A nanobody on an acidic face of a Listeriaceae transcriptional regulator

How does a binder hold on to a surface rich in negative charge? The target here is a putative transcriptional regulator from Listeriaceae, and the site in question carries Asp84 and Glu87 close together, with Glu69, Glu79 and Asp33 further along. Between these acids lie polar groups such as Ser81 and Tyr71, and a few greasy ones such as Leu85 and Pro91. A binder has to answer the charges, fill the small hydrophobic patches and meet the exposed backbone.

The binder is a nanobody, whose three variable loops (CDR1, CDR2 and CDR3) all reach the target. Both chains are numbered sequentially from their first residue. The structures and the binding effects alike come from computation; none was measured. Each mutant is compared with the template, meaning the best design so far.

Target sequence: MQKRKIDFSCGADVTSSVIGGKWKLQILFRLMDKTIRFNEFRRLIPEITQRMLTLQLRELEEDGIVHREIYHQIPPKVEYSLTDLGESLIPLVRAMCDWGDINKNTIINNRTITKHTKEPSQL
Starting binder, the first template: QVQLVESGGGLVQAGDSLTLSCAASGRNLRLYRMGWFRQHPGKEREFVASISGFNGKTYYADSVKGRFTISRDDVKNMVYLQMNSLKPEDTAVYYCAAKRSARDVMDPERYHYWGQGTQVTVSS

Co-folded model of the target and the binder:
Amino acid sequence: MQKRKIDFSCGADVTSSVIGGKWKLQILFRLMDKTIRFNEFRRLIPEITQRMLTLQLRELEEDGIVHREIYHQIPPKVEYSLTDLGESLIPLVRAMCDWGDINKNTIINNRTITKHTKEPSQL
Amino acid sequence: QVQLVESGGGLVQAGDSLTLSCAASGRNLRLYRMGWFRQHPGKEREFVASISGFNGKTYYADSVKGRFTISRDDVKNMVYLQMNSLKPEDTAVYYCAAKRSARDVMDPERYHYWGQGTQVTVSS
């Protein structure tokens, strides 16, 4: 089975590989201060599919960022929490979220203007 | 899997010092928070100290602050507990333990790998 990338060019390349993509930042945001069960993620991020959530959590576990805890009880309980390495990302995740909150309307406005682009005109 | 083997326990006098060692083996040991717990006769295990494998952050039980120091050597895969100014109340079986989660560092139920323990006896 082919493993994920290990040939990094710089530190930004490493960070992008670990927290990049559509879902991992949102998952990490929810884990910043608590342990979360799998189904709670589905409620907190309703647009993610179960298959995608499983993949995202697996990759974060492989990277040493997230720990999956299985309690052998009835019914079984599966929880996710940050490792100490994962906790070191909290200042970065918080800064990314803060930037997004501050600039949300600017980004929305810029993308709305782009949406109004029409076919090239003739002169 | 992580395997842990404690050593360095023994009989000492009140006021003495003692160093416990924990030899760790397994993959990616730097991902684990390592801890020491102790069990007094007839009591449940209680937290003593823990140390992060990532940044070396430590926590101590109030009863040992200023007297005990936890450390780790990730080259040798060793965890140490330096115990100074020992008291008869420190008499217990001491256990090395490991966990991956950063949460609940004082809760023995959150540690999933344990050594077999080493006896420390402090006579008055």

Q: Rate R103S, in CDR3, as a modification to the binder's binding.
A: Harmful, most likely. In the template, the binder's Arg103 forms a salt bridge with target Glu87, its side chain hydrogen-bonds to the backbone of target Leu31 and Met32, and it packs against target Asp33. With Ser103 the model finds no dependable placement. A likely reason is that serine is short and uncharged, so it cannot replace the salt bridge. The template keeps Arg103.

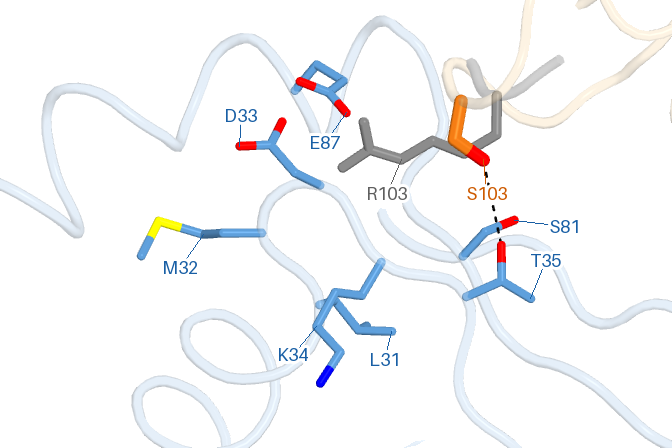
R103S in close-up, with the old side chain in gray, the new one in orange and target residues including Asp33 and Glu87 in blue. Here and below, any dashes link polar atoms that lie close in one sampled model; the text follows the consensus of the predictions, so the two can differ.

Q: Would you expect R33K (CDR1), S52H (CDR2) and S101M (CDR3), made together, to help this binder engage the target?
A: No, they should hinder engagement, and by a large margin. The template's Arg33 forms a salt bridge with target Asp84, Ser52 hydrogen-bonds to the same Asp84, and Ser101 hydrogen-bonds to target Ser81. The mutant gives no reliable pose. Three polar contacts are disturbed at once, so the blame cannot be divided, even though Lys33 keeps the positive charge. The template is unchanged.

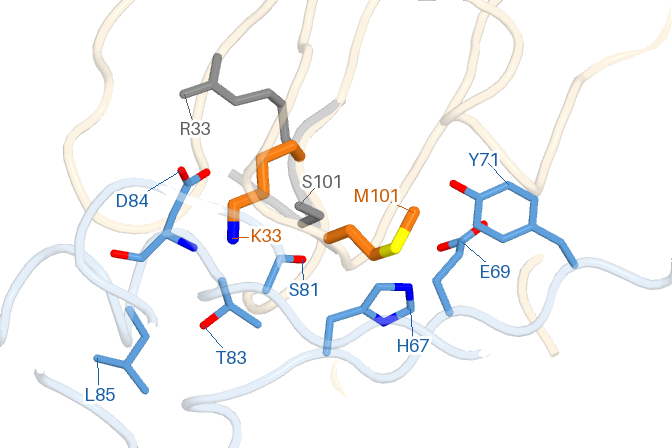
S101M and R33K, with the mutant laid onto the earlier design's pose, near target Ser81 and Asp84.

Q: With R33M alone, in CDR1, is binding to the target tightened or loosened?
A: Loosened, by the look of it, and the predicted loss is large. This mutation tests position 33 by itself. Arg33 pairs with target Asp84; methionine, having no charge, cannot, which probably accounts for much of the loss. No trustworthy pose emerges for the mutant. Arg33 stays in the template.

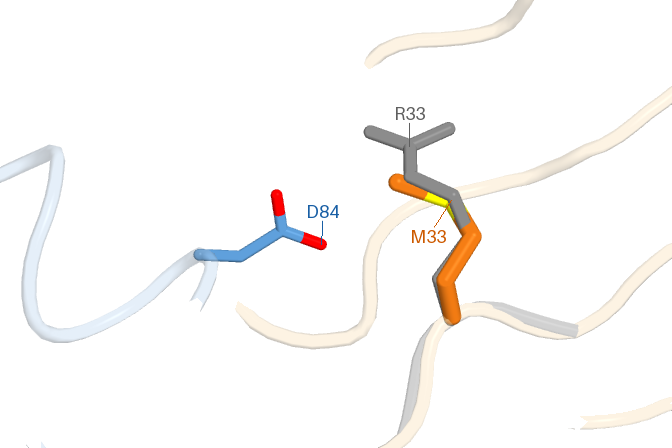
R33M, with the mutant laid onto the earlier design's pose, beside target Asp84.

Q: Is G53I, in CDR2, expected to increase the affinity of the binder for the target?
A: Yes, an increase is expected. The contacts do not explain it. Gly53 only grazes target Asp84, and Ile53 makes no lasting contact at all. Meanwhile the binder's Arg103 loses its hydrogen bonds to the backbone of target Leu31 and Met32 and its packing on target Asp33. The mutation is carried forward, so the template now has Ile53.

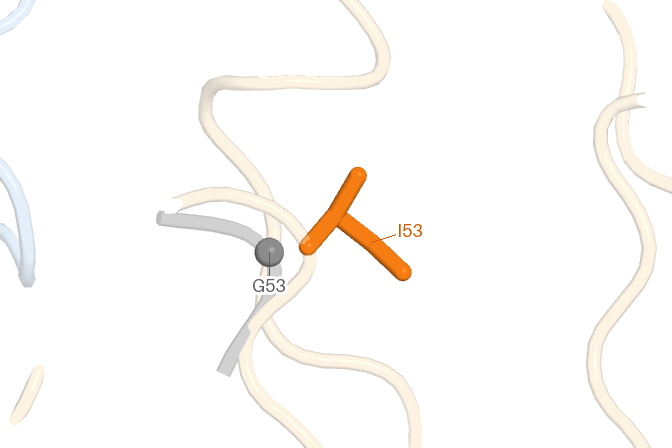
G53I in close-up, with no target residue near enough to be drawn.

Q: Is the H112F variant, changed in CDR3, predicted to bind the target more strongly?
A: No, it appears to bind more weakly. His112 hydrogen-bonds to target Glu69, whereas Phe112 makes only marginal contact with it. Phenylalanine keeps an aromatic ring but its side chain cannot hydrogen-bond to the acid, a plausible cause of the loss. Arg103 regains its packing on target Asp33, which does not make up the difference. His112 stays.

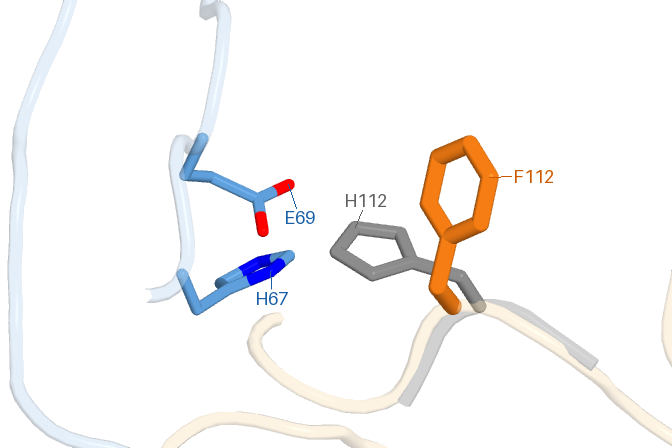
H112F in close-up, with target His67 and Glu69.

Q: Rate L31V (CDR1) with F54W (CDR2) as a modification to the binder's binding.
A: Beneficial, most likely. Leu31 packs on target Leu85; Val31 packs on Gly64, Thr83 and Leu85 and pairs backbone to backbone with Asp84. Phe54 packs on Asp84, Leu85 and Ser88; Trp54 covers Asp84, Glu87, Ser88 and Pro91, and its backbone hydrogen-bonds to Asp84. Arg33 also gains a salt bridge with Glu87. The larger aromatic surface of tryptophan may contribute, but the two mutations are not separated. Both enter the template.

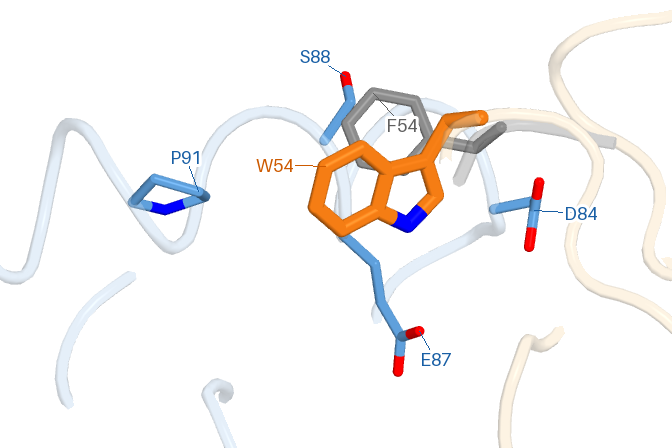
F54W, with the old binder laid onto the new pose, near target Asp84, Glu87, Ser88 and Pro91.

Q: Would you expect S101T, A102Y and R110K, all in CDR3, to help this binder engage the target?
A: No, they should hinder engagement severely. In the template, Ser101 hydrogen-bonds to target Ser81, Ala102 pairs backbone to backbone with Leu82 and packs on Glu87, and Arg110 hydrogen-bonds to Tyr71. None of this can be read with confidence in the mutant. Tyrosine is much bulkier than alanine and may crowd the site, but no single mutation can be blamed. The template is unchanged.

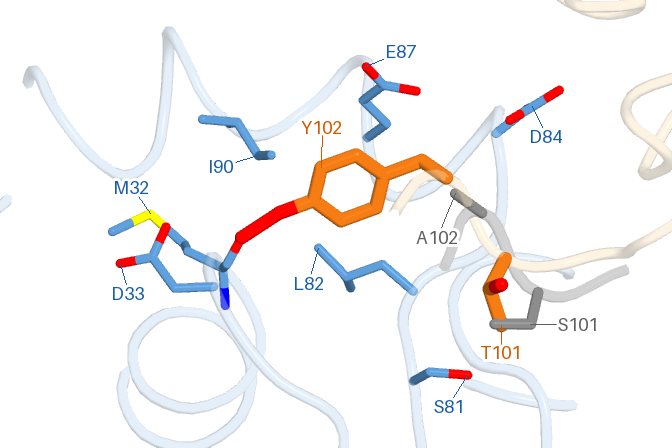
A102Y and S101T in close-up, with target residues including Ser81, Leu82 and Glu87.

Q: With V31W, in CDR1, is binding to the target tightened or loosened?
A: Loosened, by the look of it. Val31 packs on target Gly64, Thr83 and Leu85 and pairs with the backbone of Asp84; Trp31 merely brushes Thr83. Arg33 loses its salt bridge with Glu87, and the backbone contacts of Arg30 and Ile53 also go. A few new contacts, such as Trp54 on Leu85, do not compensate. Tryptophan is probably too large here. Val31 stays.

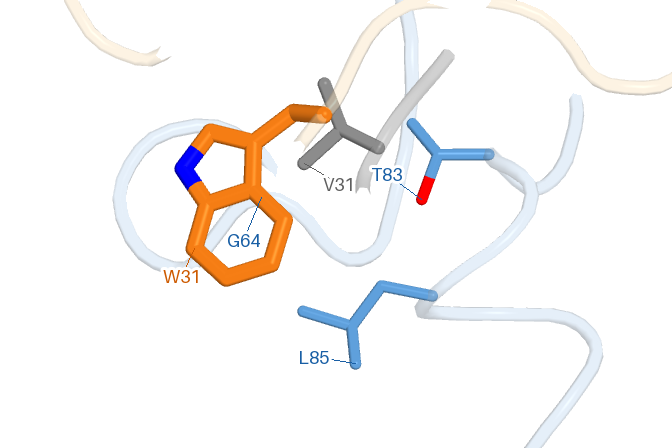
V31W in close-up, with target Gly64, Thr83 and Leu85.

Q: Is M34F, in CDR1, expected to increase the affinity of the binder for the target?
A: Yes, an increase is expected. Again the contacts offer no explanation: neither Met34 nor Phe34 holds any lasting contact with the target, and the one recorded change is a loss, Arg103's packing on target Ser81. Phe34 joins the template.

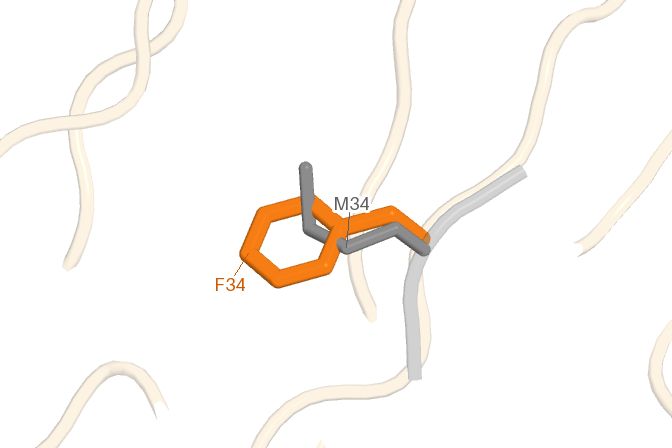
M34F in close-up, with no target residue near enough to be drawn.

Q: Is the variant with R33E (CDR1) and R110I (CDR3) predicted to bind the target more strongly?
A: No, it appears to bind far more weakly. Arg33 now forms salt bridges with both target Asp84 and Glu87, and Arg110 hydrogen-bonds to and packs on Tyr71. The mutant yields no reliable pose. Glu33 would set a negative charge facing two others, so repulsion is likely, though the share due to R110I is unknown. Both arginines stay.

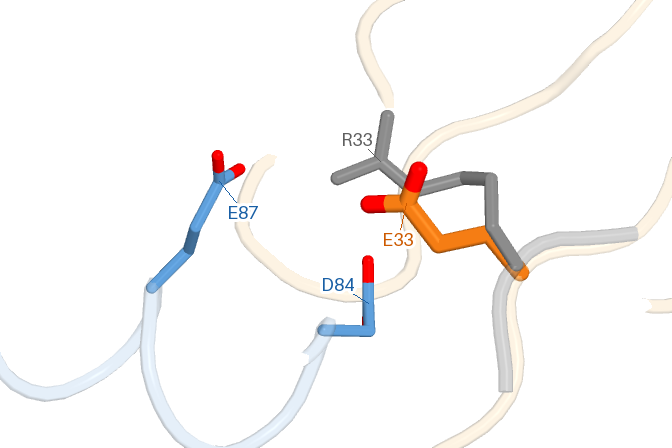
R33E, with the mutant laid onto the earlier design's pose, near target Asp84 and Glu87.

Q: Rate R30K (CDR1) with S52D (CDR2) as a modification to the binder's binding.
A: Harmful, most likely, and strongly so. Arg30 pairs backbone to backbone with target Leu85, and Ser52 hydrogen-bonds to Asp84. The mutant's pose is too uncertain to show what replaces them. Asp52 would bring a negative charge towards Asp84, a probable source of repulsion, but the two mutations are not tested apart. The template is unchanged.

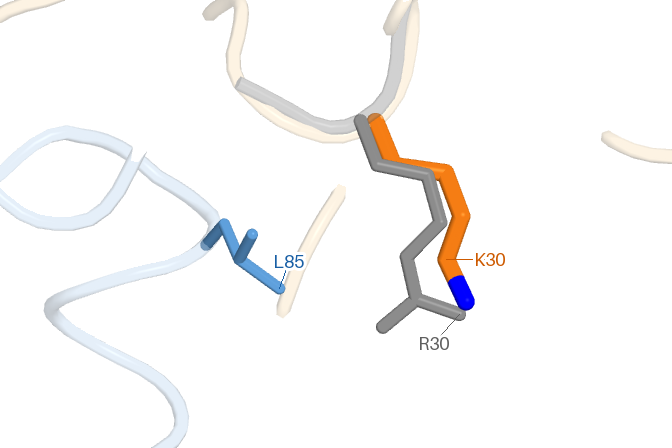
R30K, with the mutant laid onto the earlier design's pose, beside target Leu85.

Q: Would you expect Y32D (CDR1) and H112F (CDR3) to help this binder engage the target?
A: No, they should hinder engagement by a wide margin. Tyr32 has only a glancing contact with target Asp84, while His112 hydrogen-bonds to Glu69. No dependable pose results. H112F alone was already predicted to weaken an earlier template, and Asp32 may add repulsion near Asp84; how much each contributes here is unclear. Tyr32 and His112 stay.

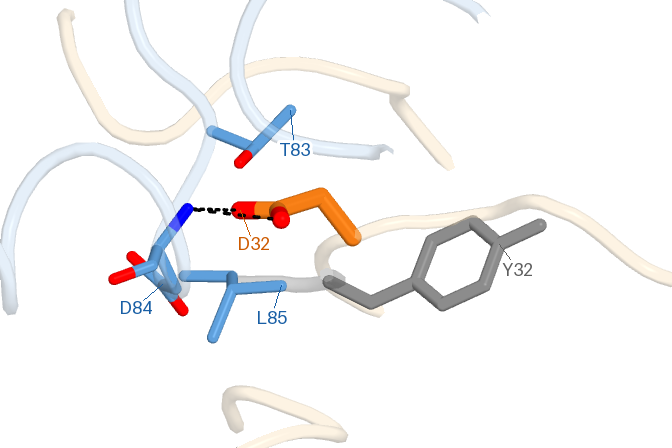
Y32D in close-up, with target Thr83, Asp84 and Leu85.

Q: With R100Q, S101A and R103F, all in CDR3, is binding to the target tightened or loosened?
A: Loosened, by the look of it. Gln100 still packs on target His67, as Arg100 does. Ala101 loses the hydrogen bond to Ser81 and keeps only slight contacts. Phe103 packs on target Asp33 and Lys34 but loses Arg103's hydrogen bond to the backbone of Asp33. The missing polar contacts probably matter, though the mutations are not separated. The template is unchanged.

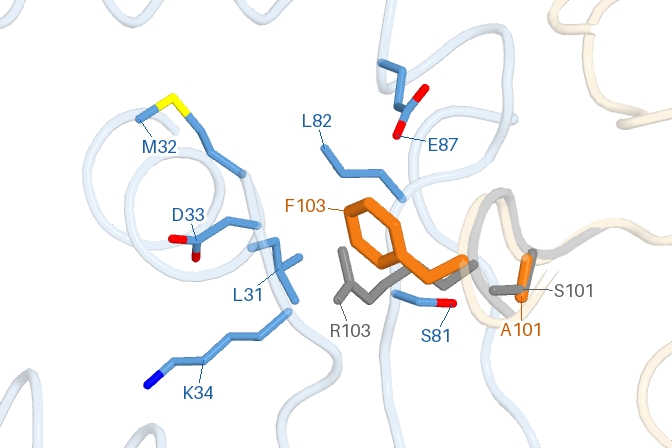
R103F and S101A in close-up, with target residues including Asp33, Lys34 and Ser81.

Q: Is H112Y, in CDR3, expected to increase the affinity of the binder for the target?
A: No; a decrease is expected. Locally, little seems wrong: Tyr112 keeps the hydrogen bond to target Glu69 and packs on it too. The recorded losses are in CDR2, where Trp54 gives up both its backbone hydrogen bond to Asp84 and its packing there. Those losses may explain the result, but why they follow is not clear. His112 stays.

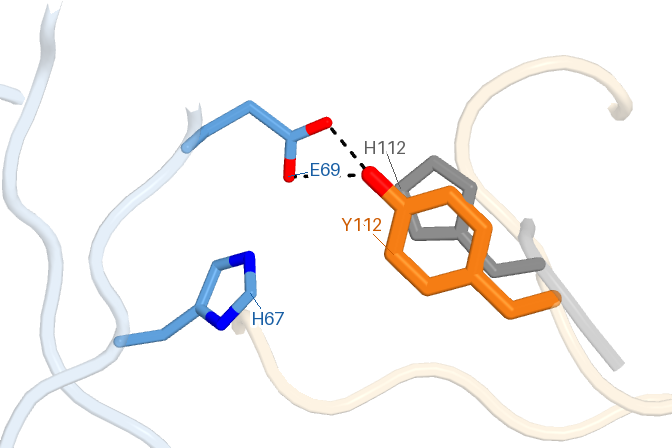
H112Y in close-up, with target His67 and Glu69.

Q: Is the variant with S52R and I53W (CDR2) and P108V (CDR3) predicted to bind the target more strongly?
A: Yes, it appears to bind more strongly. Ser52's hydrogen bond to target Asp84 gives way to a salt bridge between Arg52 and Glu87. Trp53 keeps the backbone hydrogen bond to Asp84 but not Ile53's packing there, and position 108 has no lasting contact before or after. Trp54 gains a hydrogen bond to Glu87. The added positive charge plausibly suits this acidic patch, though the three mutations are untested singly. All three enter the template.

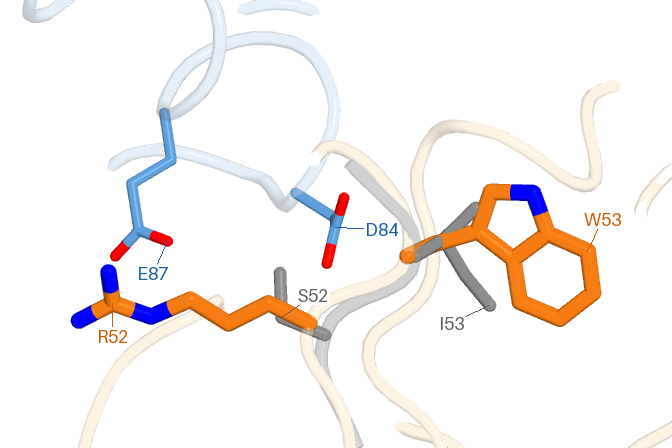
S52R and I53W in close-up, with target Asp84 and Glu87.

Q: Rate W54L (CDR2) with H112P (CDR3) as a modification to the binder's binding.
A: Harmful, most likely, and by a large margin. Trp54 packs on target Asp84, Glu87, Ser88 and Pro91 and hydrogen-bonds to Glu87; His112 hydrogen-bonds to Glu69. The mutant has no pose worth reading. Neither leucine nor proline has a side chain able to hydrogen-bond, which probably hurts at both places, in unknown proportion. Trp54 and His112 stay.

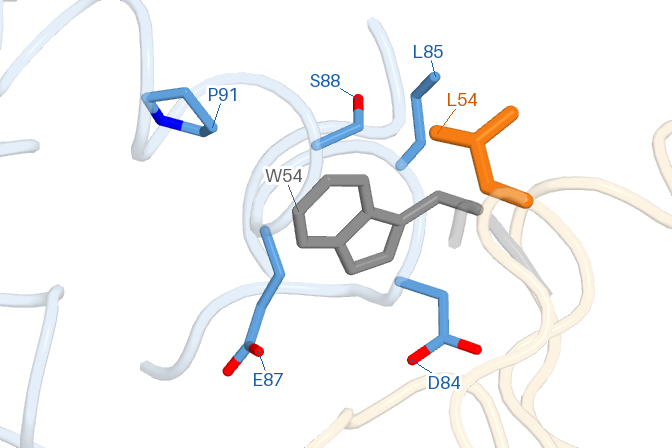
W54L in close-up, with target residues including Asp84, Glu87, Ser88 and Pro91.

Q: Would you expect I51V, in CDR2, to help this binder engage the target?
A: No, engagement seems unaffected. Ile51 only skims target Asp84, and Val51 has no lasting contact. Trimming one small greasy side chain to another at the margin of the interface would be expected to change little. The template keeps Ile51.

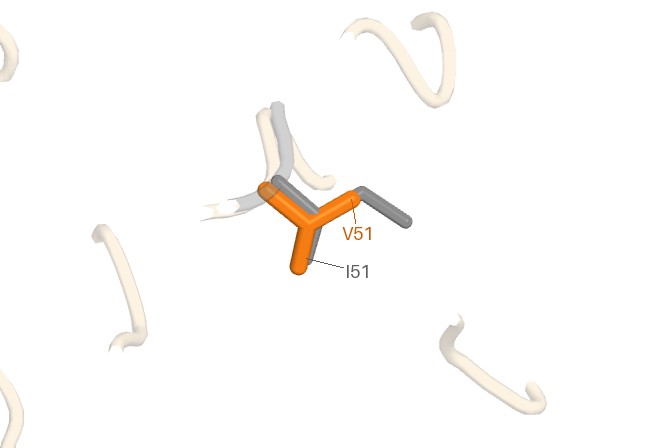
I51V in close-up, with no target residue near enough to be drawn.

The best design overall is therefore the template with Arg52, Trp53 and Val108, which also carries Val31, Phe34 and Trp54. It is predicted to bind far better than the starting binder, with a confidently modelled interface.

Final binder: QVQLVESGGGLVQAGDSLTLSCAASGRNLRVYRFGWFRQHPGKEREFVASIRWWNGKTYYADSVKGRFTISRDDVKNMVYLQMNSLKPEDTAVYYCAAKRSARDVMDVERYHYWGQGTQVTVSS

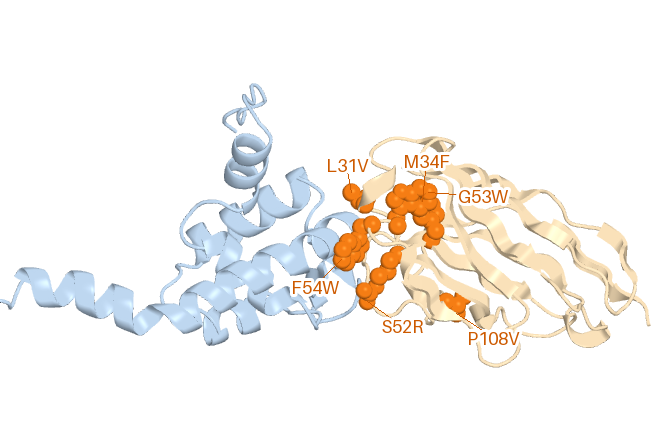
The whole final complex, with the target in pale blue, the binder in pale orange and the side chains that differ from the start as orange spheres.

What does this target want from a binder? Above all, the predictions favor positive charge facing Asp84 and Glu87. Arg33 has the clearest support, since replacing it with methionine alone is predicted to be very costly; lysine and glutamate there fail only in company with other mutations. Arg103 is also favored, with serine alone predicted to be worse. Arg52 appears in a successful combination, and its own share is unproven.

Position 54 seems to want a broad aromatic side chain, tryptophan above all, though both tests of it came with other mutations. Position 31 favors a compact greasy residue such as valine, and tryptophan is too much there. Position 112 favors histidine: phenylalanine and tyrosine each look worse alone, so a hydrogen bond to Glu69 is not sufficient by itself. In CDR3, Ser101, Ala102 and Arg110 are best left alone, on the weaker evidence of combined mutations.

What to avoid is new negative charge near Asp84 and Glu87, which appears only in losing combinations, and the loss of polar side chains that meet the target. Finally, the gains from G53I and M34F are a caution: a mutation can be predicted to help without any contact that explains why.